A tryptophan sits in a loop of our target, the bacterial enzyme 4-oxalocrotonate tautomerase, on a surface that also takes in a strand and the face of a helix. Against it we set an 82-residue minibinder.

Here is the target: MPFIRITLDKGRSTDKKRAVADAVTDAIVNTLGGERDWVTIVFEDIEREDWSIGGRLQVDRKGPLKPGEHG

And here is the starting binder: GFYESDNLRLDVNVERDKEGNITKADVTVEIKEKDGSDPIIIEIEIKAKVKDLTEVERIVVAVVEVLTDPDAKNAVKAAFAQ

In silico complex, binder last:
Amino acid sequence: MPFIRITLDKGRSTDKKRAVADAVTDAIVNTLGGERDWVTIVFEDIEREDWSIGGRLQVDRKGPLKPGEHG
Amino acid sequence: GFYESDNLRLDVNVERDKEGNITKADVTVEIKEKDGSDPIIIEIEIKAKVKDLTEVERIVVAVVEVLTDPDAKNAVKAAFAQ
Repeated sequence: MPFIRITLDKGRSTDKKRAVADAVTDAIVNTLGGERDWVTIVFEDIEREDWSIGGRLQVDRKGPLKPGEHG
Repeated sequence: GFYESDNLRLDVNVERDKEGNITKADVTVEIKEKDGSDPIIIEIEIKAKVKDLTEVERIVVAVVEVLTDPDAKNAVKAAFAQ
């Protein structure tokens, strides 16, 4: 059963996540066949200071999450 | 594999079974903004049996199209055509 984990910095709205889940589920079913209920998608919202890529924290790339910044 | 352009950095790592099918893909997408905004960074782990990178591309495009603007979609498609 397909499993997708999407990791991104904290702040995306539920509406955005809902739209991603719908679009990704459609892409998988249209590509691989099967039922929508077979697709699991997990969103992992990470604080910018808790995520490193290439040895650099996201807070060092982007700065702290600003008030009202909802991705 | 790794791809970089003026507005996109894409890193794709896959695991394959003995028949050549992809069984896991780890994708890092970094989208660079022209207006001086911090880049958008998204990590996508795909655990599914897919035949090739075209199927991985469709999943990544679906994520990027919703979370970013339409220009990022085209950059992702270009990266997968390499």

Every structure here is model-generated, and every effect on binding is predicted from those structures rather than measured.

At the outset, the binder's fourth strand pairs with target Phe3, Arg5 and Thr7, its first helix lies along the target helix, and a loop reaches that tryptophan, Trp51. Each round makes one swap in the parent sequence, the best binder so far, and only improvements are carried forward.

We begin in the binder's fourth strand with Ala48 to Pro, where alanine rests on target Pro2. Carrying this swap, the binder is predicted to attach less firmly. The proline touches target Met1 and Pro2, but the binder sits differently, perhaps because a ring that restricts the backbone suits this strand poorly.

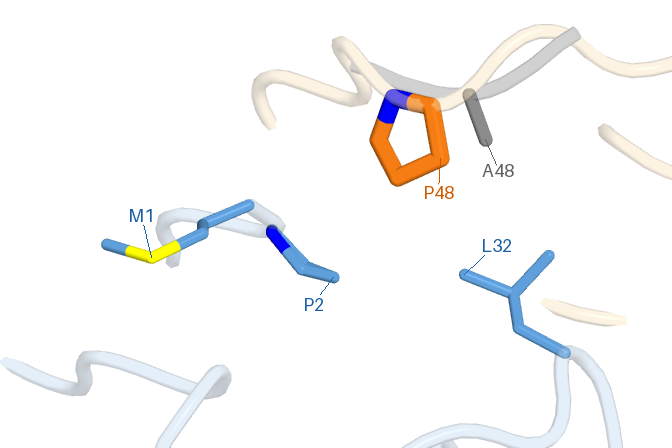
Ala48 to Pro near target Met1, Pro2 and Leu32, with the old binder laid onto the new pose, the old side chain gray, the new orange and target residues blue. Dashes in these pictures mark polar contacts in a single prediction; some don't hold up in repeat predictions, and the text doesn't count them.

Next is Val50 to Met, in a binder loop that leans on target Leu32. Set against the parent sequence, this variant is a stronger binder in the model, and we keep it. Methionine still meets Leu32, while binder Arg58, Val63 and Leu67 pick up target Thr31, Val24 and Leu8, and binder Ala62 loses target Ala23. The longer, flexible side chain may let the helix settle better.

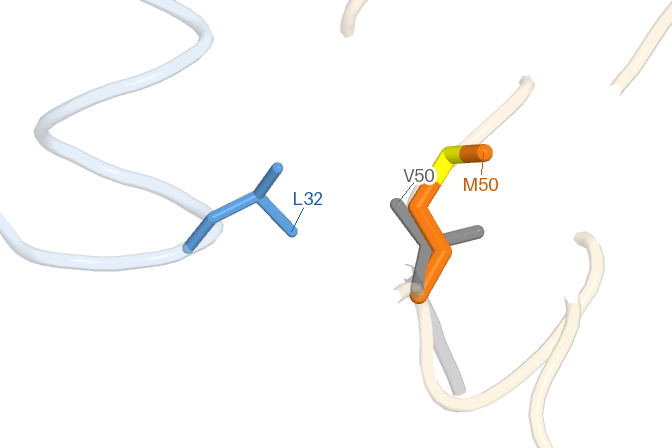
Val50 to Met beside target Leu32.

Next door we try Lys49 to Phe, where the lysine only grazes target Leu32. The prediction reads: probably a neutral change. Phenylalanine makes just as little contact, so its ring presumably has nothing to grip.

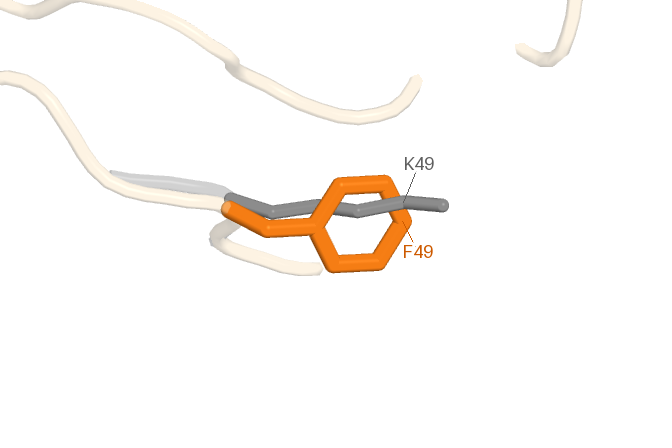
Lys49 to Phe, with no target residue near enough to draw.

Round four is Ser37 to Ile, at a loop position with no lasting target contact. The sequence containing it is predicted to bind far more loosely. Isoleucine just brushes target Lys62, and the pose shifts. Binder Asp38 and Pro39 let go of Lys62, though binder Glu33 gains a salt bridge to it, and Asp38 lands beside target Asp9. A bulky, branched residue may reshape this loop, bringing like charges together.

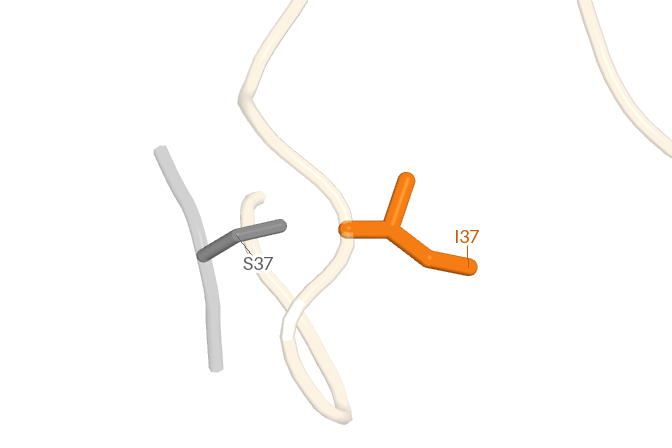
Ser37 to Ile, with the old binder laid onto the new pose and no target residue near enough to draw.

In the binder helix comes Val66 to Phe, where valine lies against target Ala19 and Val20. Against the target, this makes for an unchanged binder in the model. The ring covers target Val20 and Ala23, apparently trading one nonpolar contact for another.

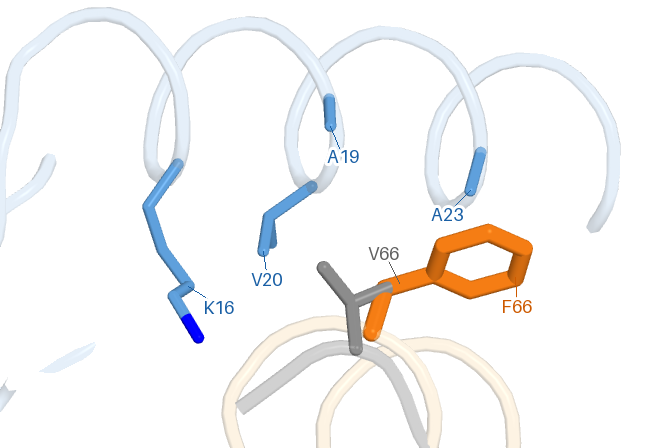
Val66 to Phe among target Lys16, Ala19, Val20 and Ala23.

A helical turn back is Val63 to Met, where valine touches target Ile6 and Val24. With this swap, the binder is expected to attach with about equal firmness. Methionine keeps only Ile6, while binder Ile44 gains target Ile4 and Ile6, so gains and losses may cancel.

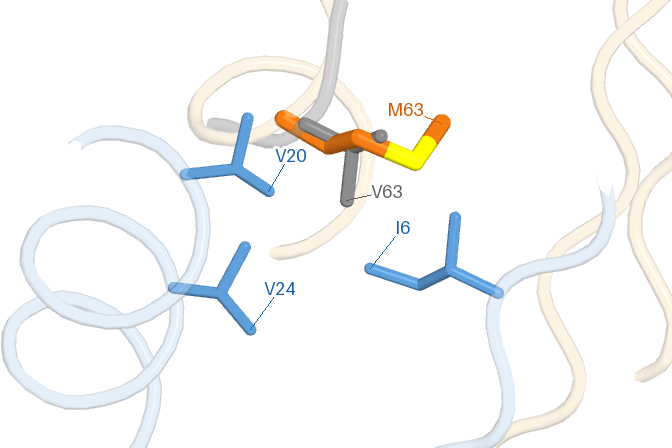
Val63 to Met with target Ile6, Val20 and Val24.

Round seven is Lys47 to Leu, in the strand, where lysine lies on target Phe3 and hydrogen-bonds to it, backbone to backbone. The variant is computed to be roughly equivalent to the parent sequence. Leucine preserves both interactions, suggesting that the charge matters little.

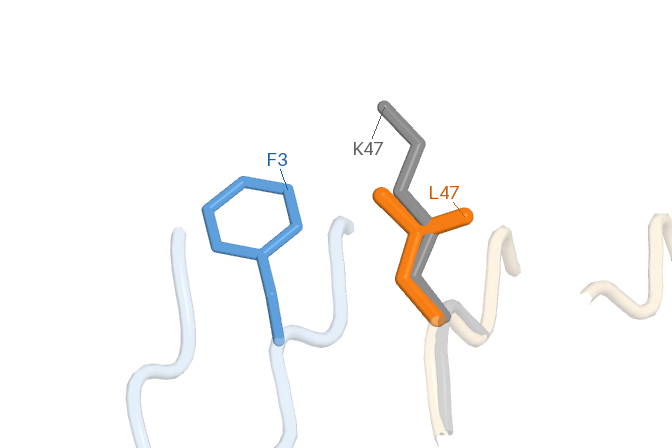
Lys47 to Leu beside target Phe3.

Now take Ile41 to Pro, at the loop position resting on target Trp51 and Ile53. The computed verdict is probably a better binder, and this becomes the parent sequence. Proline keeps both partners, and the contacts around it rearrange. Target Lys62 gives up contacts with binder Asp38 and Pro39 for a salt bridge to Glu33 and a hydrogen bond to Ser37, while Asp38 pairs with target Arg61. Proline's stiffness plausibly holds the loop in a shape that suits these positive residues.

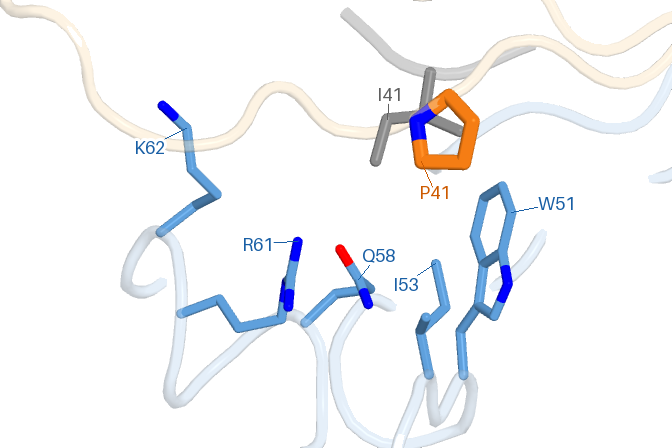
Ile41 to Pro with target Trp51, Ile53, Gln58, Arg61 and Lys62.

Back in the helix we try Val63 to Phe, again replacing the valine on target Ile6 and Val24. This sequence is predicted to bind about as tightly as before. The ring meets target Ile6 and Val20, so the spot seems to accept hydrophobic side chains of several sizes.

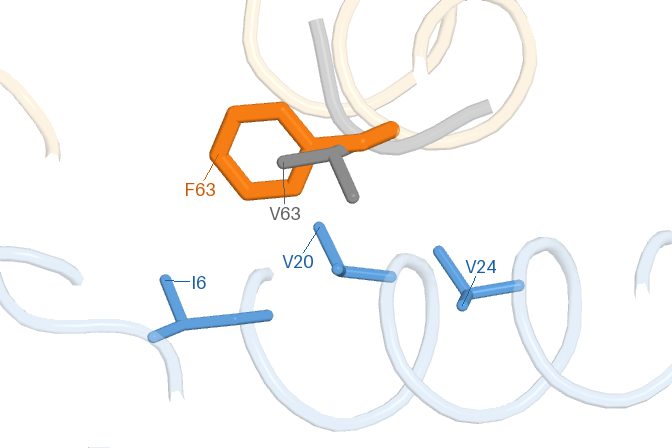
Val63 to Phe with target Ile6, Val20 and Val24.

Round ten is Glu45 to Leu. This strand glutamate holds target Arg5 through packing, a backbone hydrogen bond and a salt bridge. The swap makes for essentially unchanged predicted binding. Leucine loses the salt bridge but keeps the rest, which suggests that the charge pair adds little.

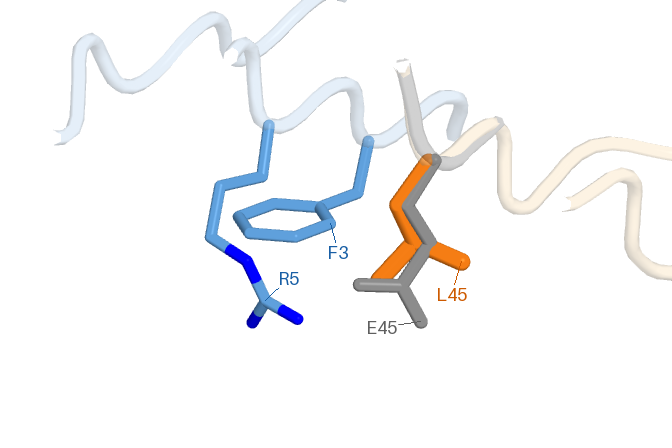
Glu45 to Leu with target Phe3 and Arg5.

Along the same strand is Ile42 to Asn, where isoleucine contacts target Leu8. Carrying asparagine, the binder is expected to hold about as firmly. The polar side chain still reaches Leu8, so this contact seems not to demand a hydrophobic residue.

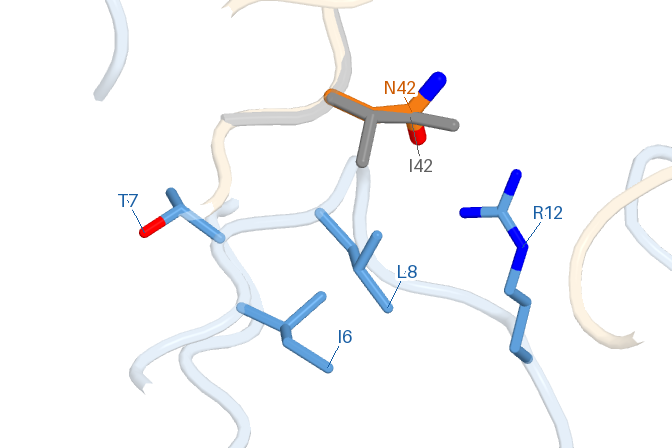
Ile42 to Asn with target Ile6, Thr7, Leu8 and Arg12.

We turn to Pro41 to Val, replacing the loop proline on target Trp51 and Ile53. Compared with the parent sequence, this variant is a weaker binder in the model. Valine keeps only Trp51. Target Lys62 loses its bonds to binder Glu33, Ser37 and Asp38, although binder Pro39 now bonds to it and binder Glu30 pairs with target Arg61. Since valine and isoleucine both trail proline, backbone shape is the likely reason.

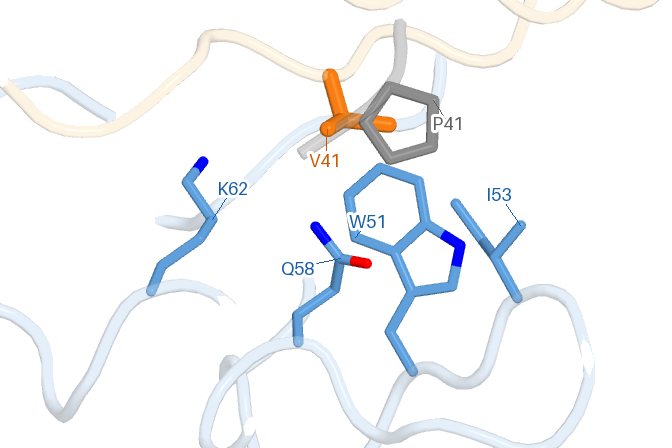
Pro41 to Val with target Trp51, Ile53, Gln58 and Lys62.

Round thirteen is Lys47 to Met, at the strand position paired with target Phe3. The prediction is probably neutral. Like leucine, methionine retains the backbone bond and the packing, which seem to be all that Phe3 needs.

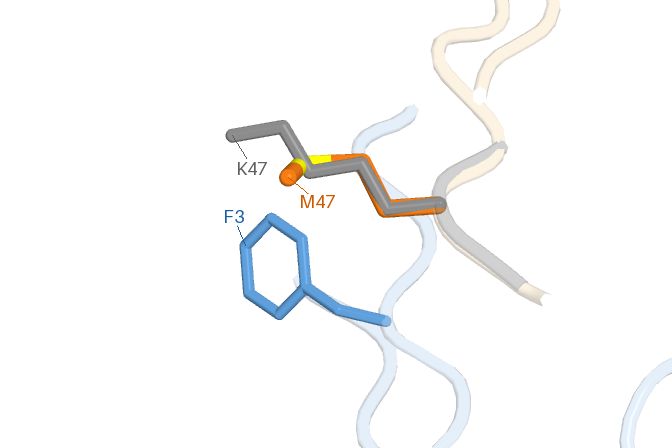
Lys47 to Met beside target Phe3.

Val66 to Phe comes up again, now with binder Pro41 in place. Here the helix valine touches target Ala19 and Val20, and its backbone bonds to target Lys16. The resulting sequence binds with much the same computed tightness. Phenylalanine adds target Ala23 and loses the Lys16 bond, perhaps an even exchange.

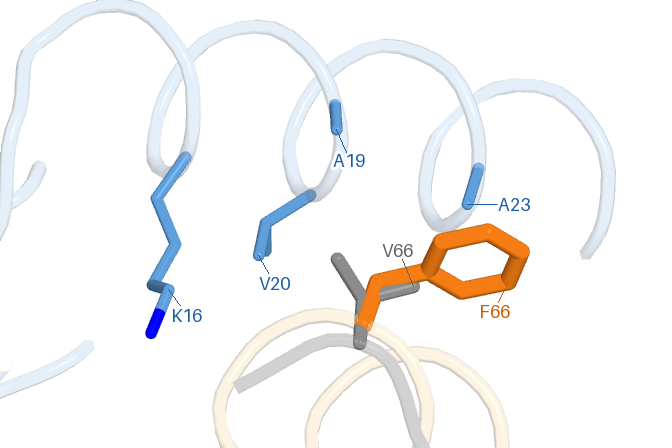
Val66 to Phe with target Lys16, Ala19, Val20 and Ala23.

Then comes Val61 to Ala, at a helix position with no regular partner on the target. This makes for about the same binder in the prediction. Alanine finds no partner either, which probably explains the indifference.

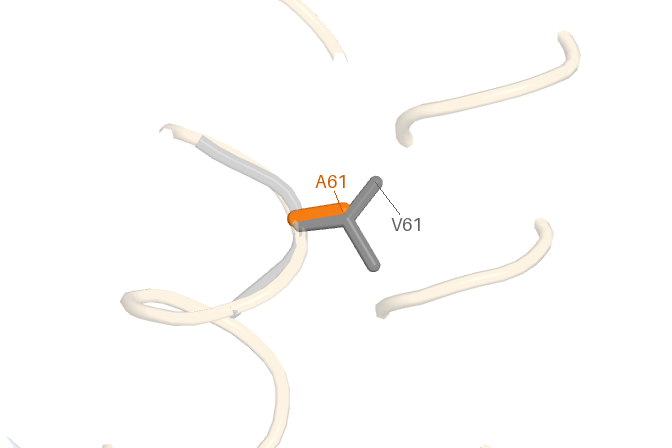
Val61 to Ala, with no target residue close enough to show.

Round sixteen is Thr68 to Phe, in the loop just past the helix, where threonine makes no consistent target contact. Carrying it, the binder is predicted to attach more firmly, and it joins the parent sequence. Yet phenylalanine has no consistent contact either. Binder Ala62 regains target Ala23, while binder Ile42 and Val63 lose their packing on the target. These contacts do not explain the gain.

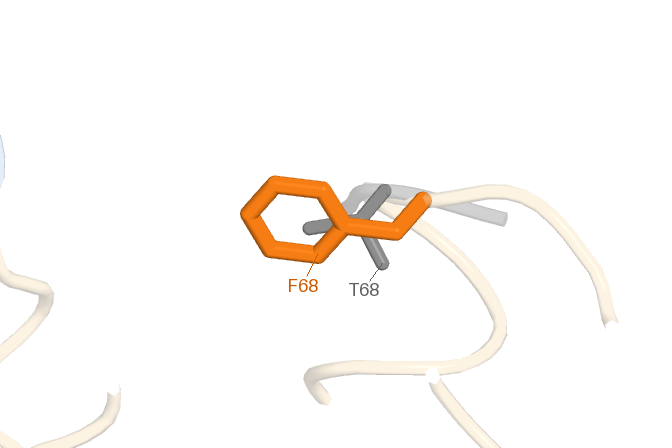
Thr68 to Phe, with no target residue close enough to show.

Next is Arg58 to His, where the helix arginine leans on target Thr31. Set against the parent sequence, the variant is modelled as about equivalent. Histidine hydrogen-bonds to Thr31 instead, apparently a fair substitute.

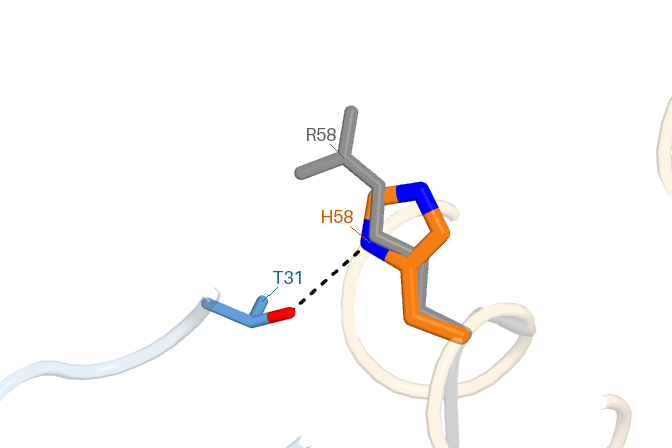
Arg58 to His beside target Thr31.

In the strand we try Glu43 to Tyr, where glutamate lies against target Thr7 and pairs with its backbone. The computed verdict: probably no real change. Tyrosine keeps both interactions and reaches target Trp51, but binder Ile40 loses target Gln58, which may offset the added contact.

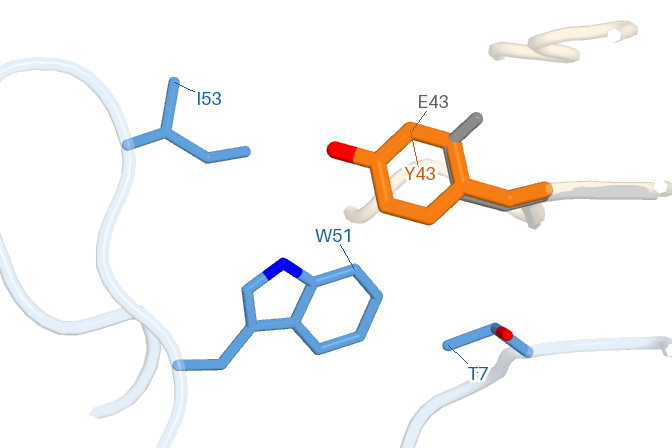
Glu43 to Tyr with target Thr7, Trp51 and Ile53.

Round nineteen is Leu67 to Asp, at the end of the helix, where leucine nestles against target Lys16 and Val20. The sequence containing aspartate is predicted to bind more loosely. The new residue leaves both for a salt bridge with target Arg12, which probably fails to repay the lost nonpolar packing.

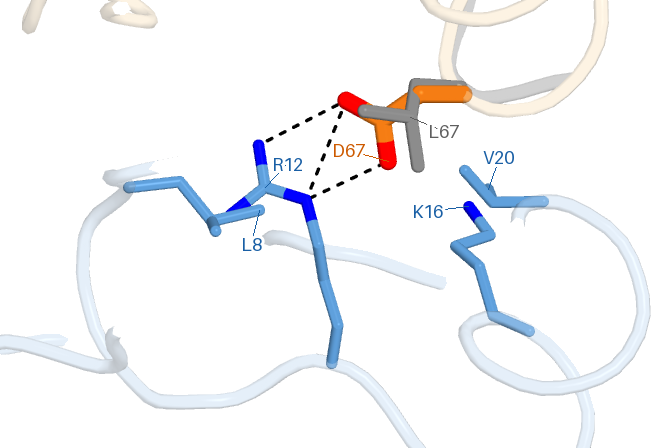
Leu67 to Asp with target Leu8, Arg12, Lys16 and Val20.

The best of the series therefore carries Val50 to Met, Ile41 to Pro and Thr68 to Phe. It is predicted to bind far better than the start, and its interface is modelled with confidence.

Here is its sequence: GFYESDNLRLDVNVERDKEGNITKADVTVEIKEKDGSDPIPIEIEIKAKMKDLTEVERIVVAVVEVLFDPDAKNAVKAAFAQ

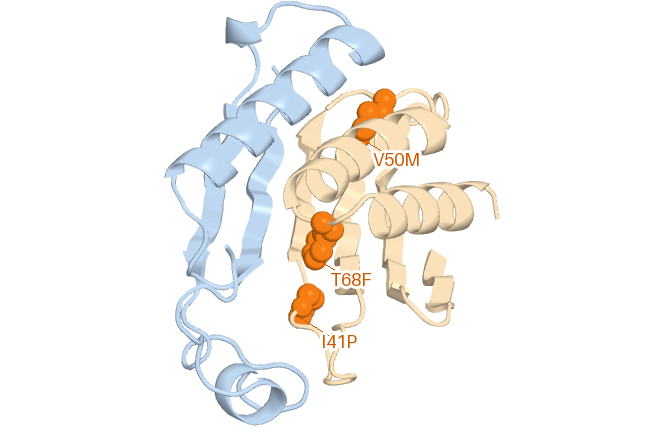
The whole final complex, with the target pale blue, the binder pale orange and the side chains that differ from the start as orange spheres.

So what does this target want? The predictions favor a strand whose positions 43, 45 and 47 pair with the backbone of target Thr7, Arg5 and Phe3, with some freedom in the side chains. Along the target helix, from Lys16 to Leu32, they favor a nonpolar face made of binder Ile59, Ala62, Val66 and Leu67, with Met50 on target Leu32. Extra bulk at binder position 63 or 66 brings no clear gain, while phenylalanine at 68 is favored for reasons the contacts leave open.

At target Trp51 and Ile53, the predictions prefer binder Pro41, in a loop that offers Glu33, Ser37 and Asp38 to target Arg61 and Lys62. In the binder, they advise against proline at strand position 48, aspartate in place of Leu67, a branched residue in place of Pro41 and, most strongly, isoleucine in place of the small, polar Ser37.